Nanobody substitutions against a YbaB/EbfC family protein

The target is a YbaB/EbfC DNA-binding family protein from Mycobacteriaceae: MDIPLHPAVVAEMARGQQFLERIRSARRNLEQLRVTVSCPDGDNTLVFDGDGMIVEASFAADLFDRYPGDKLSELLLAMSEEGYSQVSQHVSAQVAAVVEQR

The starting binder is a nanobody (VHH): QVQLVESGGALVQPGGSLRLSCAASGFTFSSFEMRWYRQAPGKEREWVAGITAAGRFTKYEDSVKGRFTISRDDARNTVYLQMNSLKPEDTAVYYCAKPDSLNPRGGYDYWGQGTQVTVSS

The two are predicted to dock like this:
Amino acid sequence: MDIPLHPAVVAEMARGQQFLERIRSARRNLEQLRVTVSCPDGDNTLVFDGDGMIVEASFAADLFDRYPGDKLSELLLAMSEEGYSQVSQHVSAQVAAVVEQR
Amino acid sequence: QVQLVESGGALVQPGGSLRLSCAASGFTFSSFEMRWYRQAPGKEREWVAGITAAGRFTKYEDSVKGRFTISRDDARNTVYLQMNSLKPEDTAVYYCAKPDSLNPRGGYDYWGQGTQVTVSS
């Protein structure tokens, strides 16, 4: 059963395959994405994945001394906002790369 | 490409004030914390101040607390360092910096070319 495909059909299948490959590439990139956010003095960090989940945290031994009480909460919120913003930025770039023809 | 251009450095007398500016381009400025460093002649570069991306949290090196204020204007892609009550020990080249947040996790900040601040009578 070997009916040759019309050249226009072959071209359309190739475009579809290229689109699927861009989707697969974007998924791989987002699965491997790690965004590191630190406090302003650099001693404390959080690492976010492509879903915006914290997958690693590193805190200096003097964290509670330098950021007591409400200051720690303010720091963690600020770092989380940065992480979400940067992850969202990368996700948007990957989506744009999938849907654009360039 | 990331570009950081510092300006506003000058010669001032002790007790004087300066406002440094750092114009940023080549990245989404509003998504990144920004930092100021300084390097005095013959010394290593030292951290001075930092501000989170949303601007809600700032942190200062102990010797400049109460005298320096870091701020940002996301509409102008600019970070500022207001320096008051300047002392001779504040004499340095001042650099703004943007952290590199991508993997592999590097300790590298992106740097500008710096602006000279000199405090002397």

The site on the target combines a strand and adjoining loop, from Val35 to Gly42, with a mostly helical surface from Arg66 to His90. It offers exposed backbone, nonpolar residues such as Pro40, Leu75 and Ala78, the acidic Glu74, Glu81 and Glu82, and the polar Ser85, Gln86 and Gln89. The nanobody meets it with all three binding loops (CDR1, CDR2 and CDR3) and framework residue Trp47.

Residues are numbered sequentially along each chain, without an antibody numbering scheme. All structures and binding effects here are computed, and none has been measured. Each trial makes one substitution in the best design so far and is compared with that design.

1. What happens on changing the binder's arginine 105 to isoleucine, in CDR3? Prediction: Affinity is expected to fall, so the starting design stays. Arg105 has no lasting contact with the target, yet the isoleucine variant cannot be placed reliably on the site. The substitution trades a charge for a branched nonpolar group, but the contacts do not explain why that matters.

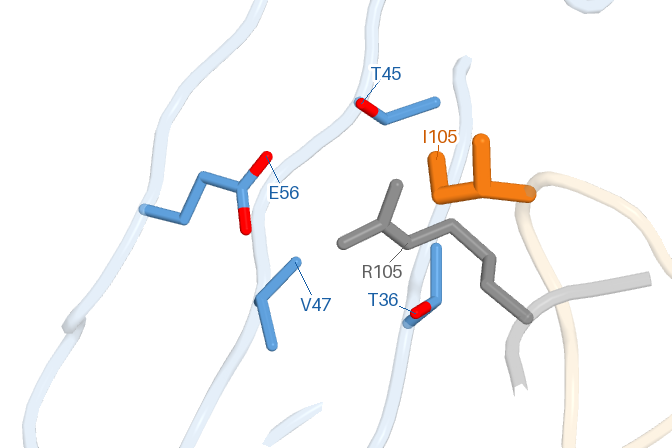
Arginine 105 (gray, old) to isoleucine (orange, new), overlaid on the earlier pose, with target Thr36, Thr45, Val47 and Glu56 in blue. These views use one predicted model apiece and draw its polar contacts as dashes; the text goes by what most predictions agree on, which may be fewer bonds.

2. How does the binder respond to serine 101 to leucine, also in CDR3? Prediction: The modelled affinity is lower, and serine stays. Ser101 forms a backbone-to-backbone hydrogen bond with target Thr36 and another hydrogen bond with target Gln86. With leucine, the binding geometry is uncertain. Its larger side chain cannot hydrogen bond, which may make it a poor match for this polar spot.

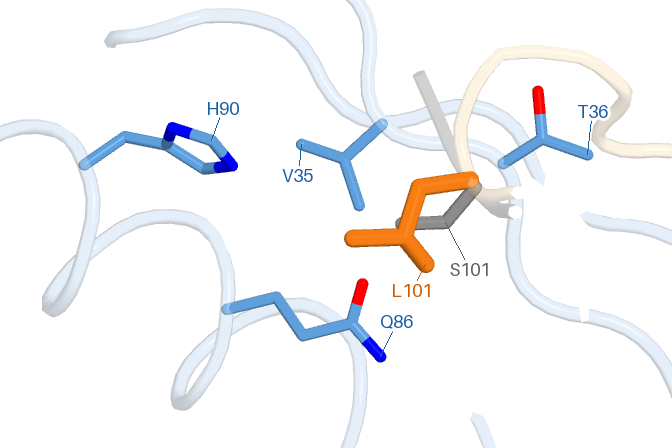
Serine 101 to leucine, overlaid on the earlier pose, with target Val35, Thr36, Gln86 and His90.

3. In CDR2, what is the effect of phenylalanine 57 to glycine? Prediction: This substitution is expected to reduce affinity and is dropped. The ring of Phe57 rests against target Tyr67, Glu74 and Leu75, whereas the glycine variant has no dependable bound arrangement. Removing the side chain probably leaves that patch uncovered and may also loosen the loop.

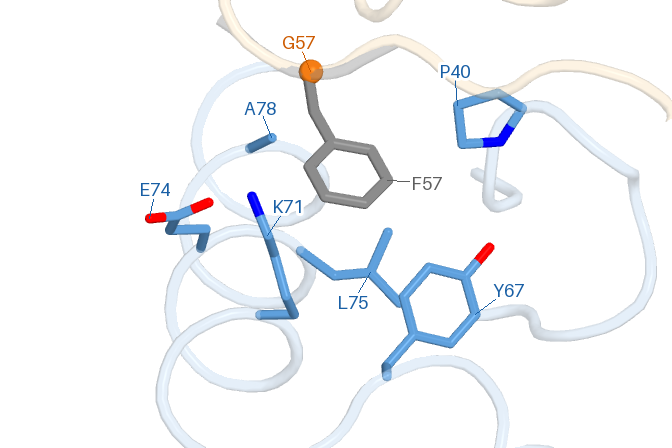
Phenylalanine 57 to glycine, overlaid on the earlier pose, with target residues including Tyr67, Glu74 and Leu75.

4. What follows from glycine 55 to arginine, in the same loop? Prediction: The predicted affinity is higher, and this becomes the best design so far. Gly55 makes no consistent contact, while Arg55 lies against target Leu77 and Ala78 and forms a salt bridge with Glu81. Arginine seems suited to this helix because its long stem covers nonpolar surface while its tip pairs with an acid.

Other contacts shift too. Binder Ala54 now touches target Ala78 and Glu81, and binder Lys59 hydrogen bonds to the backbone of target Arg66. Binder Arg56 gives up its own bridge to Glu81, and binder Glu33 loses its backbone hydrogen bond to target Glu82.

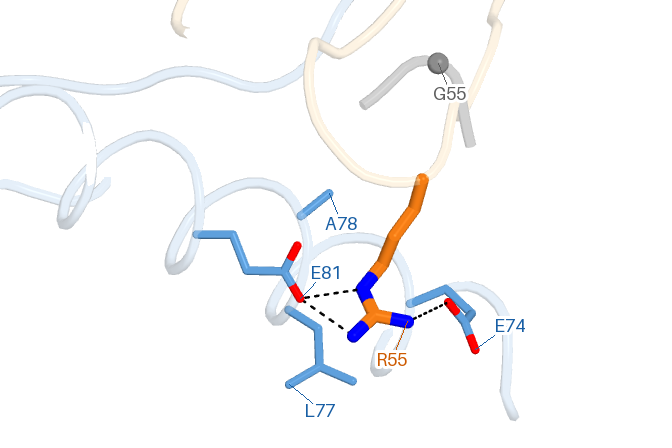
Glycine 55 to arginine, with the old binder overlaid on the new pose beside target Glu74, Leu77, Ala78 and Glu81.

5. With Arg55 in place, what does phenylalanine 32 to tyrosine do in CDR1? Prediction: The computed affinity is about the same, so phenylalanine stays. Either ring leans on target Gln86, and the added hydroxyl finds no new partner. Neighbouring binder Glu33 gains some packing against target Ser38, without evident benefit.

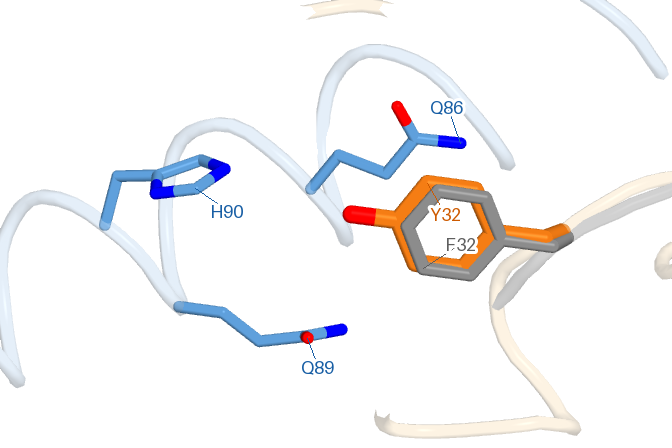
Phenylalanine 32 to tyrosine, with target Gln86, Gln89 and His90.

6. How does asparagine 103 to aspartate fare in CDR3? Prediction: Little change in affinity is expected, and asparagine is retained. The backbone of Asn103 hydrogen bonds to target Thr36, which Asp103 only grazes. The two side chains have similar shapes, and neither that bond nor the added charge appears decisive.

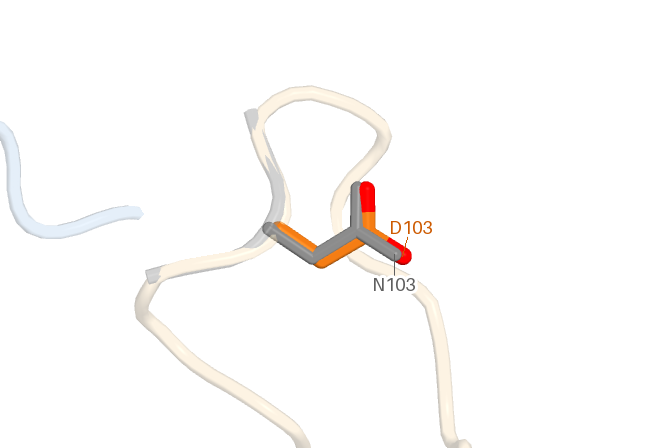
Asparagine 103 to aspartate, with no target residue near enough to be drawn.

7. What comes of changing alanine 54 to valine in CDR2? Prediction: The variant has lower predicted affinity and is set aside. Ala54 sits against Ala78 and Glu81 on the target helix. The valine variant gives no trustworthy model of the complex, so the cause is open, but a branched side chain may crowd a space that fits a methyl group.

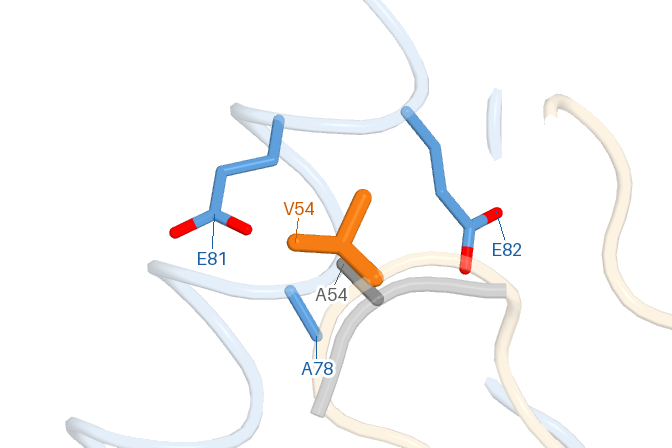
Alanine 54 to valine, overlaid on the earlier pose, with target Ala78, Glu81 and Glu82.

8. In CDR1, what is the result of serine 31 to aspartate? Prediction: Aspartate is expected to reduce affinity, so serine remains. Ser31 hydrogen bonds to target Ser85 and Gln89, and through its backbone to Gln86. Asp31 keeps the bonds to Ser85 and Gln86 but loses the one to Gln89, and binder Thr28 stops packing against that glutamine as well. Weaker engagement of Gln89 is a plausible cause, perhaps compounded by adding negative charge near an acidic helix.

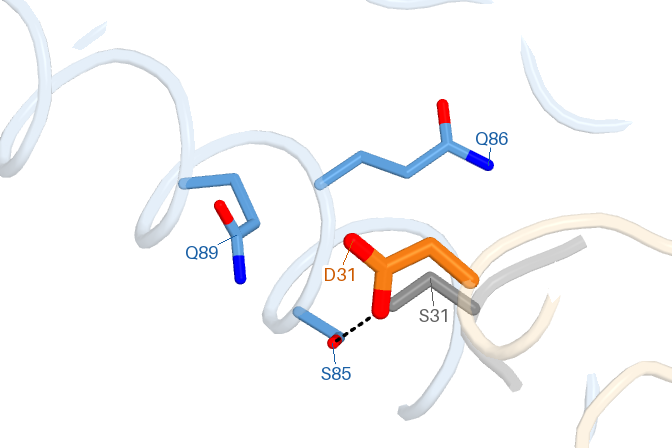
Serine 31 to aspartate, with target Ser85, Gln86 and Gln89.

9. What does serine 101 to histidine do in CDR3? Prediction: Affinity is predicted to be lower, and the substitution is not kept. His101 preserves the backbone pairing with target Thr36, adds a hydrogen bond to that backbone, and presses against target Val35, Thr36 and Gln86. Binder Glu33 also regains its backbone bond to target Glu82. However, the serine's hydrogen bond to Gln86 is gone. Taken with the leucine result, this suggests that small size and that bond matter more than extra contact.

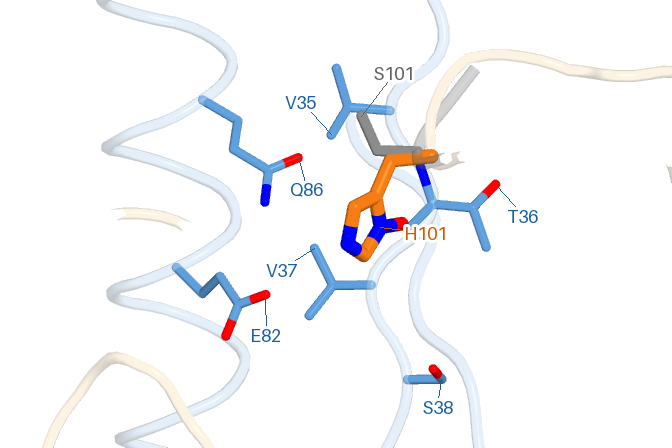
Serine 101 to histidine, with target residues including Val35, Thr36, Glu82 and Gln86.

10. How does phenylalanine 32 to threonine, in CDR1, affect the design? Prediction: The modelled affinity drops, and Phe32 stays. The ring lies against target Gln86, while the shorter threonine merely brushes Gln86 and Glu82. Binder Glu33 recovers its backbone bond to Glu82, but binder Ser31 loses its bond to target Ser85, binder Ala53 its packing on Glu82, and binder Lys59 its bond to target Arg66. Since tyrosine is tolerated, an aromatic ring here may help seat the surrounding loops.

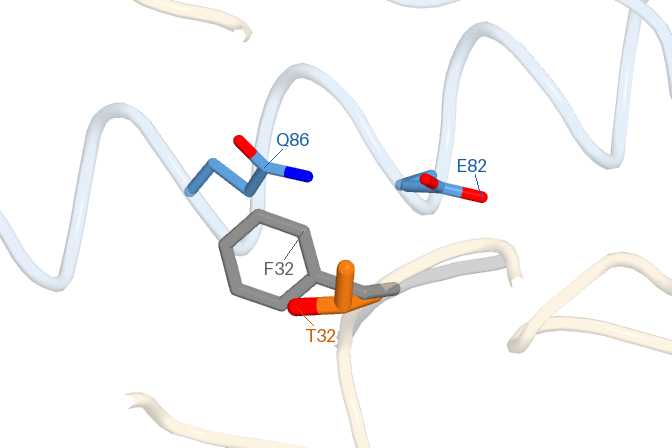
Phenylalanine 32 to threonine, with target Glu82 and Gln86.

11. What is the effect of serine 101 to phenylalanine in CDR3? Prediction: The predicted affinity is far lower, so serine is kept. Ser101 bonds to both target Thr36 and Gln86, whereas the phenylalanine variant has no well-defined position on the target. A rigid ring is probably too bulky where strand and helix meet, which fits the results for leucine and histidine.

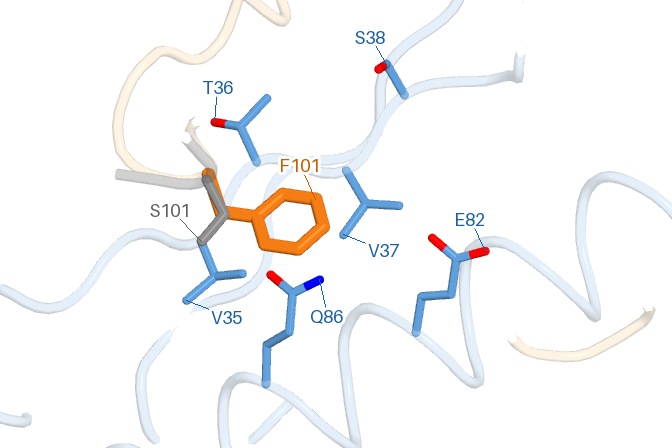
Serine 101 to phenylalanine, overlaid on the earlier pose, with target Val35 to Ser38, Glu82 and Gln86.

12. In CDR2, what follows from alanine 53 to histidine? Prediction: This is expected to reduce affinity sharply, and alanine remains. Ala53 nestles against target Glu82 and hydrogen bonds to it through the backbone. The histidine variant cannot be positioned with confidence. A backbone bond requires close approach, so there is likely little room for an imidazole ring.

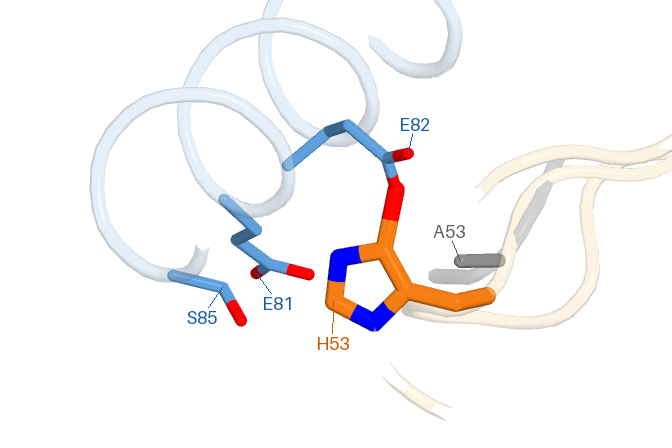
Alanine 53 to histidine, with target Glu81, Glu82 and Ser85.

13. What happens with threonine 28 to glutamate in CDR1? Prediction: The computed affinity is essentially unchanged, and threonine stays. Thr28 both touches target Gln89 and hydrogen bonds to it, while Glu28 keeps only the packing. The bond lies at the edge of the site, where water may compete with it and limit its value.

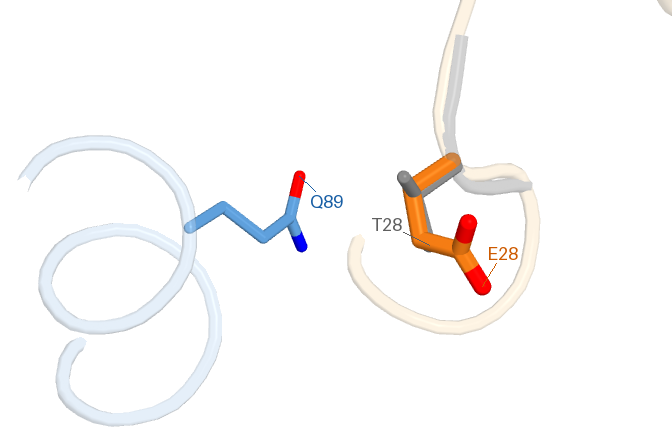
Threonine 28 to glutamate, with target Gln89.

14. How does the binder respond to arginine 35 to threonine, at the end of CDR1? Prediction: A large loss of affinity is expected, so arginine is retained. Arg35 hydrogen bonds to target Ser38 and to the backbone of Cys39 and Pro40, and it also rests on Pro40. No reliable complex emerges with threonine. Arginine has the reach and the hydrogen bond donors to hold this loop, which a short side chain probably cannot match.

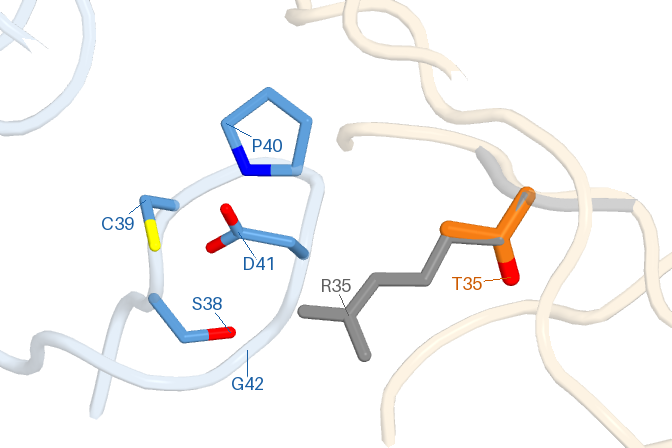
Arginine 35 to threonine, overlaid on the earlier pose, with target Ser38 to Gly42.

15. What does alanine 54 to leucine do in CDR2? Prediction: Leucine lowers the predicted affinity and is not carried forward. Ala54 contacts both target Ala78 and Glu81, but Leu54 contacts only Glu81. As with valine, more nonpolar bulk does not help, which suggests that a small residue lets the loop lie close to the helix.

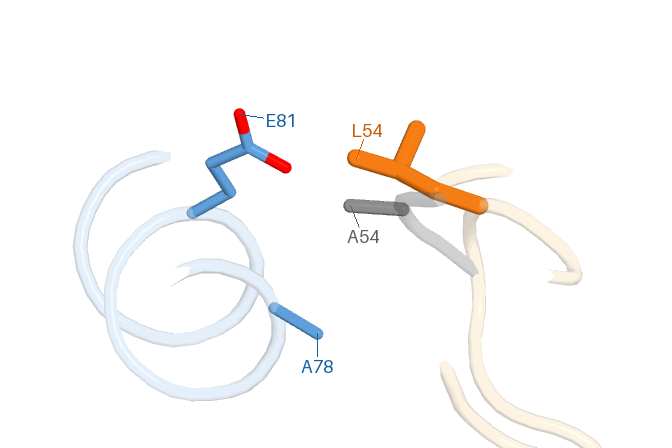
Alanine 54 to leucine, with target Ala78 and Glu81.

16. Next door in CDR2, what comes of arginine 55 to glutamate? Prediction: The substitution is expected to reduce affinity, and Arg55 stays. Glu55 has no persistent partner, so the packing on target Leu77 and Ala78 and the salt bridge to Glu81 disappear. Binder Arg56 takes up contact with Ala78 and bridges to Glu81, but binder Ala54 loses touch with both, and binder Phe57 leaves target Pro40. Repulsion from the acidic helix is a likely cause, and the replacement bridge apparently does not make up for the losses.

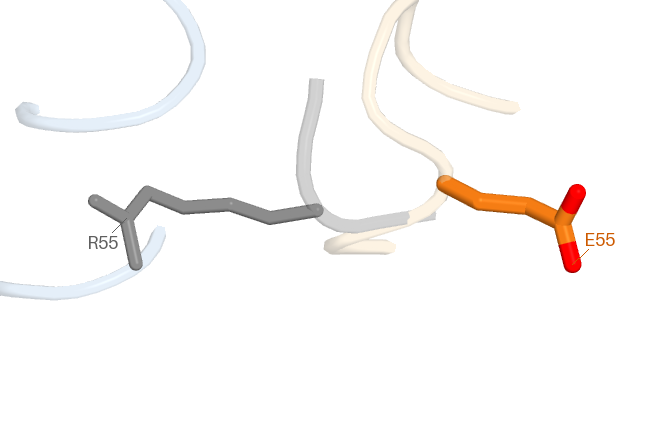
Arginine 55 to glutamate, with the old binder overlaid on the new pose and no target residue near enough to be drawn.

17. How does phenylalanine 57 to methionine fare in CDR2? Prediction: Methionine is expected to enhance affinity, and it joins Arg55 in the best design so far. Before the substitution, Phe57 contacts target Pro40, Tyr67, Lys71 and Leu75, while Met57 contacts Tyr67, Glu74 and Leu75. Binder Ala54 gains a backbone hydrogen bond to target Glu82 and binder Arg55 reaches Glu74, although binder Arg35 loses its bond to the Pro40 backbone. Given the glycine result, this patch seems to need a substantial nonpolar side chain, and a flexible one may fit better than a ring.

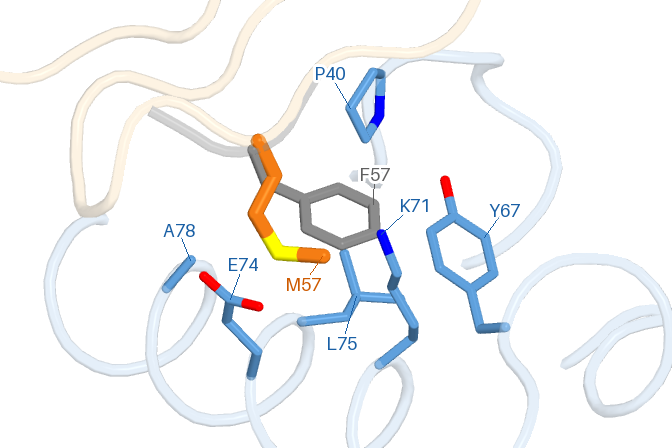
Phenylalanine 57 to methionine, with target Pro40, Tyr67, Lys71, Glu74, Leu75 and Ala78.

18. In CDR1, what is the result of glutamate 33 to methionine? Prediction: The predicted affinity is higher, so Met33 is carried forward with Arg55 and Met57. Glu33 touches and hydrogen bonds to target Ser38. Met33 instead packs against target Pro40 and Glu82, with a backbone hydrogen bond to Glu82. Binder Arg35 recovers its bond to Pro40 and binder Lys59 meets target Asp41, while the contacts that binder Ala54 and Arg55 gained in trial 17 lapse. The benefit plausibly comes from covering the proline and removing a negative charge near Glu82.

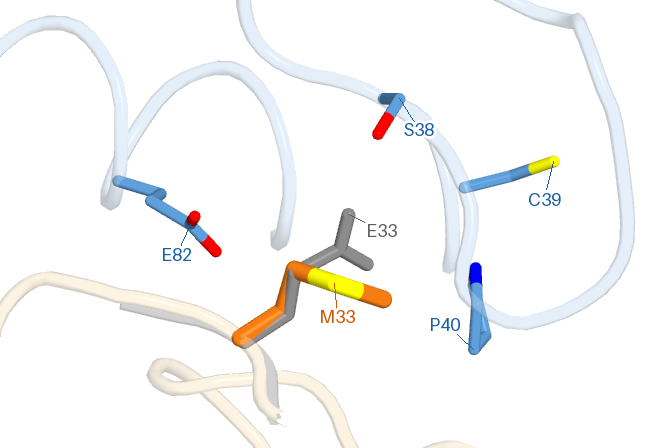
Glutamate 33 to methionine, with target Ser38, Cys39, Pro40 and Glu82.

19. What follows from threonine 52 to tryptophan in CDR2? Prediction: The modelled affinity is much lower, and threonine is kept. Thr52 sits against target Pro40 and Ala78. Trp52 retains both and also reaches target Ser38, Cys39, Leu75, Met79 and Glu82, while binder Arg35 gains packing on Pro40 and binder Lys59 loses it. These contacts alone do not explain the drop. One possibility is that the large ring wedges between the target's loop and helix at a cost in strain.

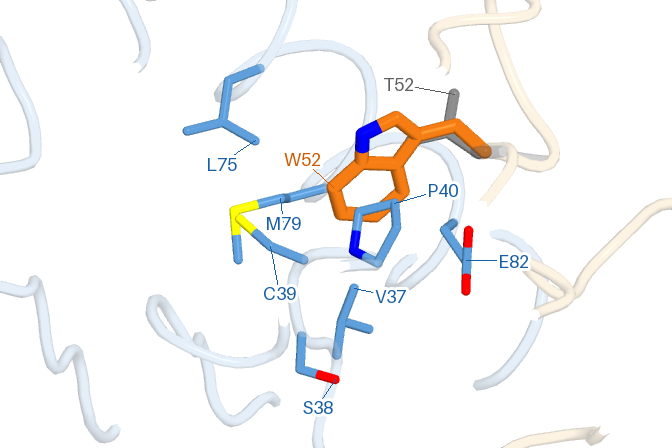
Threonine 52 to tryptophan, with target Val37 to Pro40, Leu75, Met79 and Glu82.

The best design overall comes from trial 18 and combines glycine 55 to arginine, phenylalanine 57 to methionine and glutamate 33 to methionine. Its predicted affinity is far higher than that of the starting design, and its interface is modelled with confidence.

Its sequence is: QVQLVESGGALVQPGGSLRLSCAASGFTFSSFMMRWYRQAPGKEREWVAGITAARRMTKYEDSVKGRFTISRDDARNTVYLQMNSLKPEDTAVYYCAKPDSLNPRGGYDYWGQGTQVTVSS

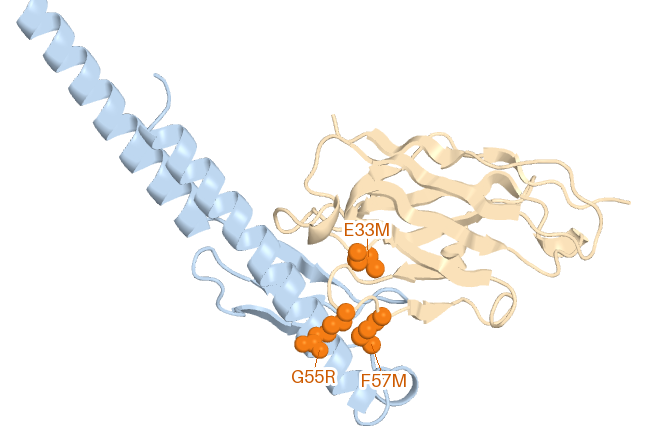
The whole final complex, with the target in pale blue, the binder in pale orange and the side chains that differ from the start as orange spheres.

Against the target's acidic helix, the predictions favor a CDR2 that combines positive charge with well-fitted nonpolar contact. Arginine at binder position 55 covers target Leu77 and Ala78 while pairing with Glu81. At position 57, flexible methionine is preferred against target Tyr67 and Leu75. Binder Thr52, Ala53 and Ala54 are best kept small, since every larger replacement tried there lowers predicted affinity.

Along the target's strand and loop, the predictions favor binder Arg35 as a long hydrogen bond donor, an uncharged methionine at position 33 between target Pro40 and Glu82, and a small, polar serine at 101 linking target Thr36 and Gln86. Beside the target's glutamines, they favor serine at binder position 31 and an aromatic ring at 32. Binder positions 28 and 103 tolerate the acidic residues tried, and arginine is preferred to isoleucine at 105 for reasons the contacts do not show. Binder Trp47, Lys59 and Leu102 also line the interface but are untested.

The predictions argue against negative charge at binder positions 31, 33 and 55, against cutting back the side chains at 32, 35 and 57 to small ones, and against added bulk at 52, 53, 54 and 101, even when the larger residue touches more of the target.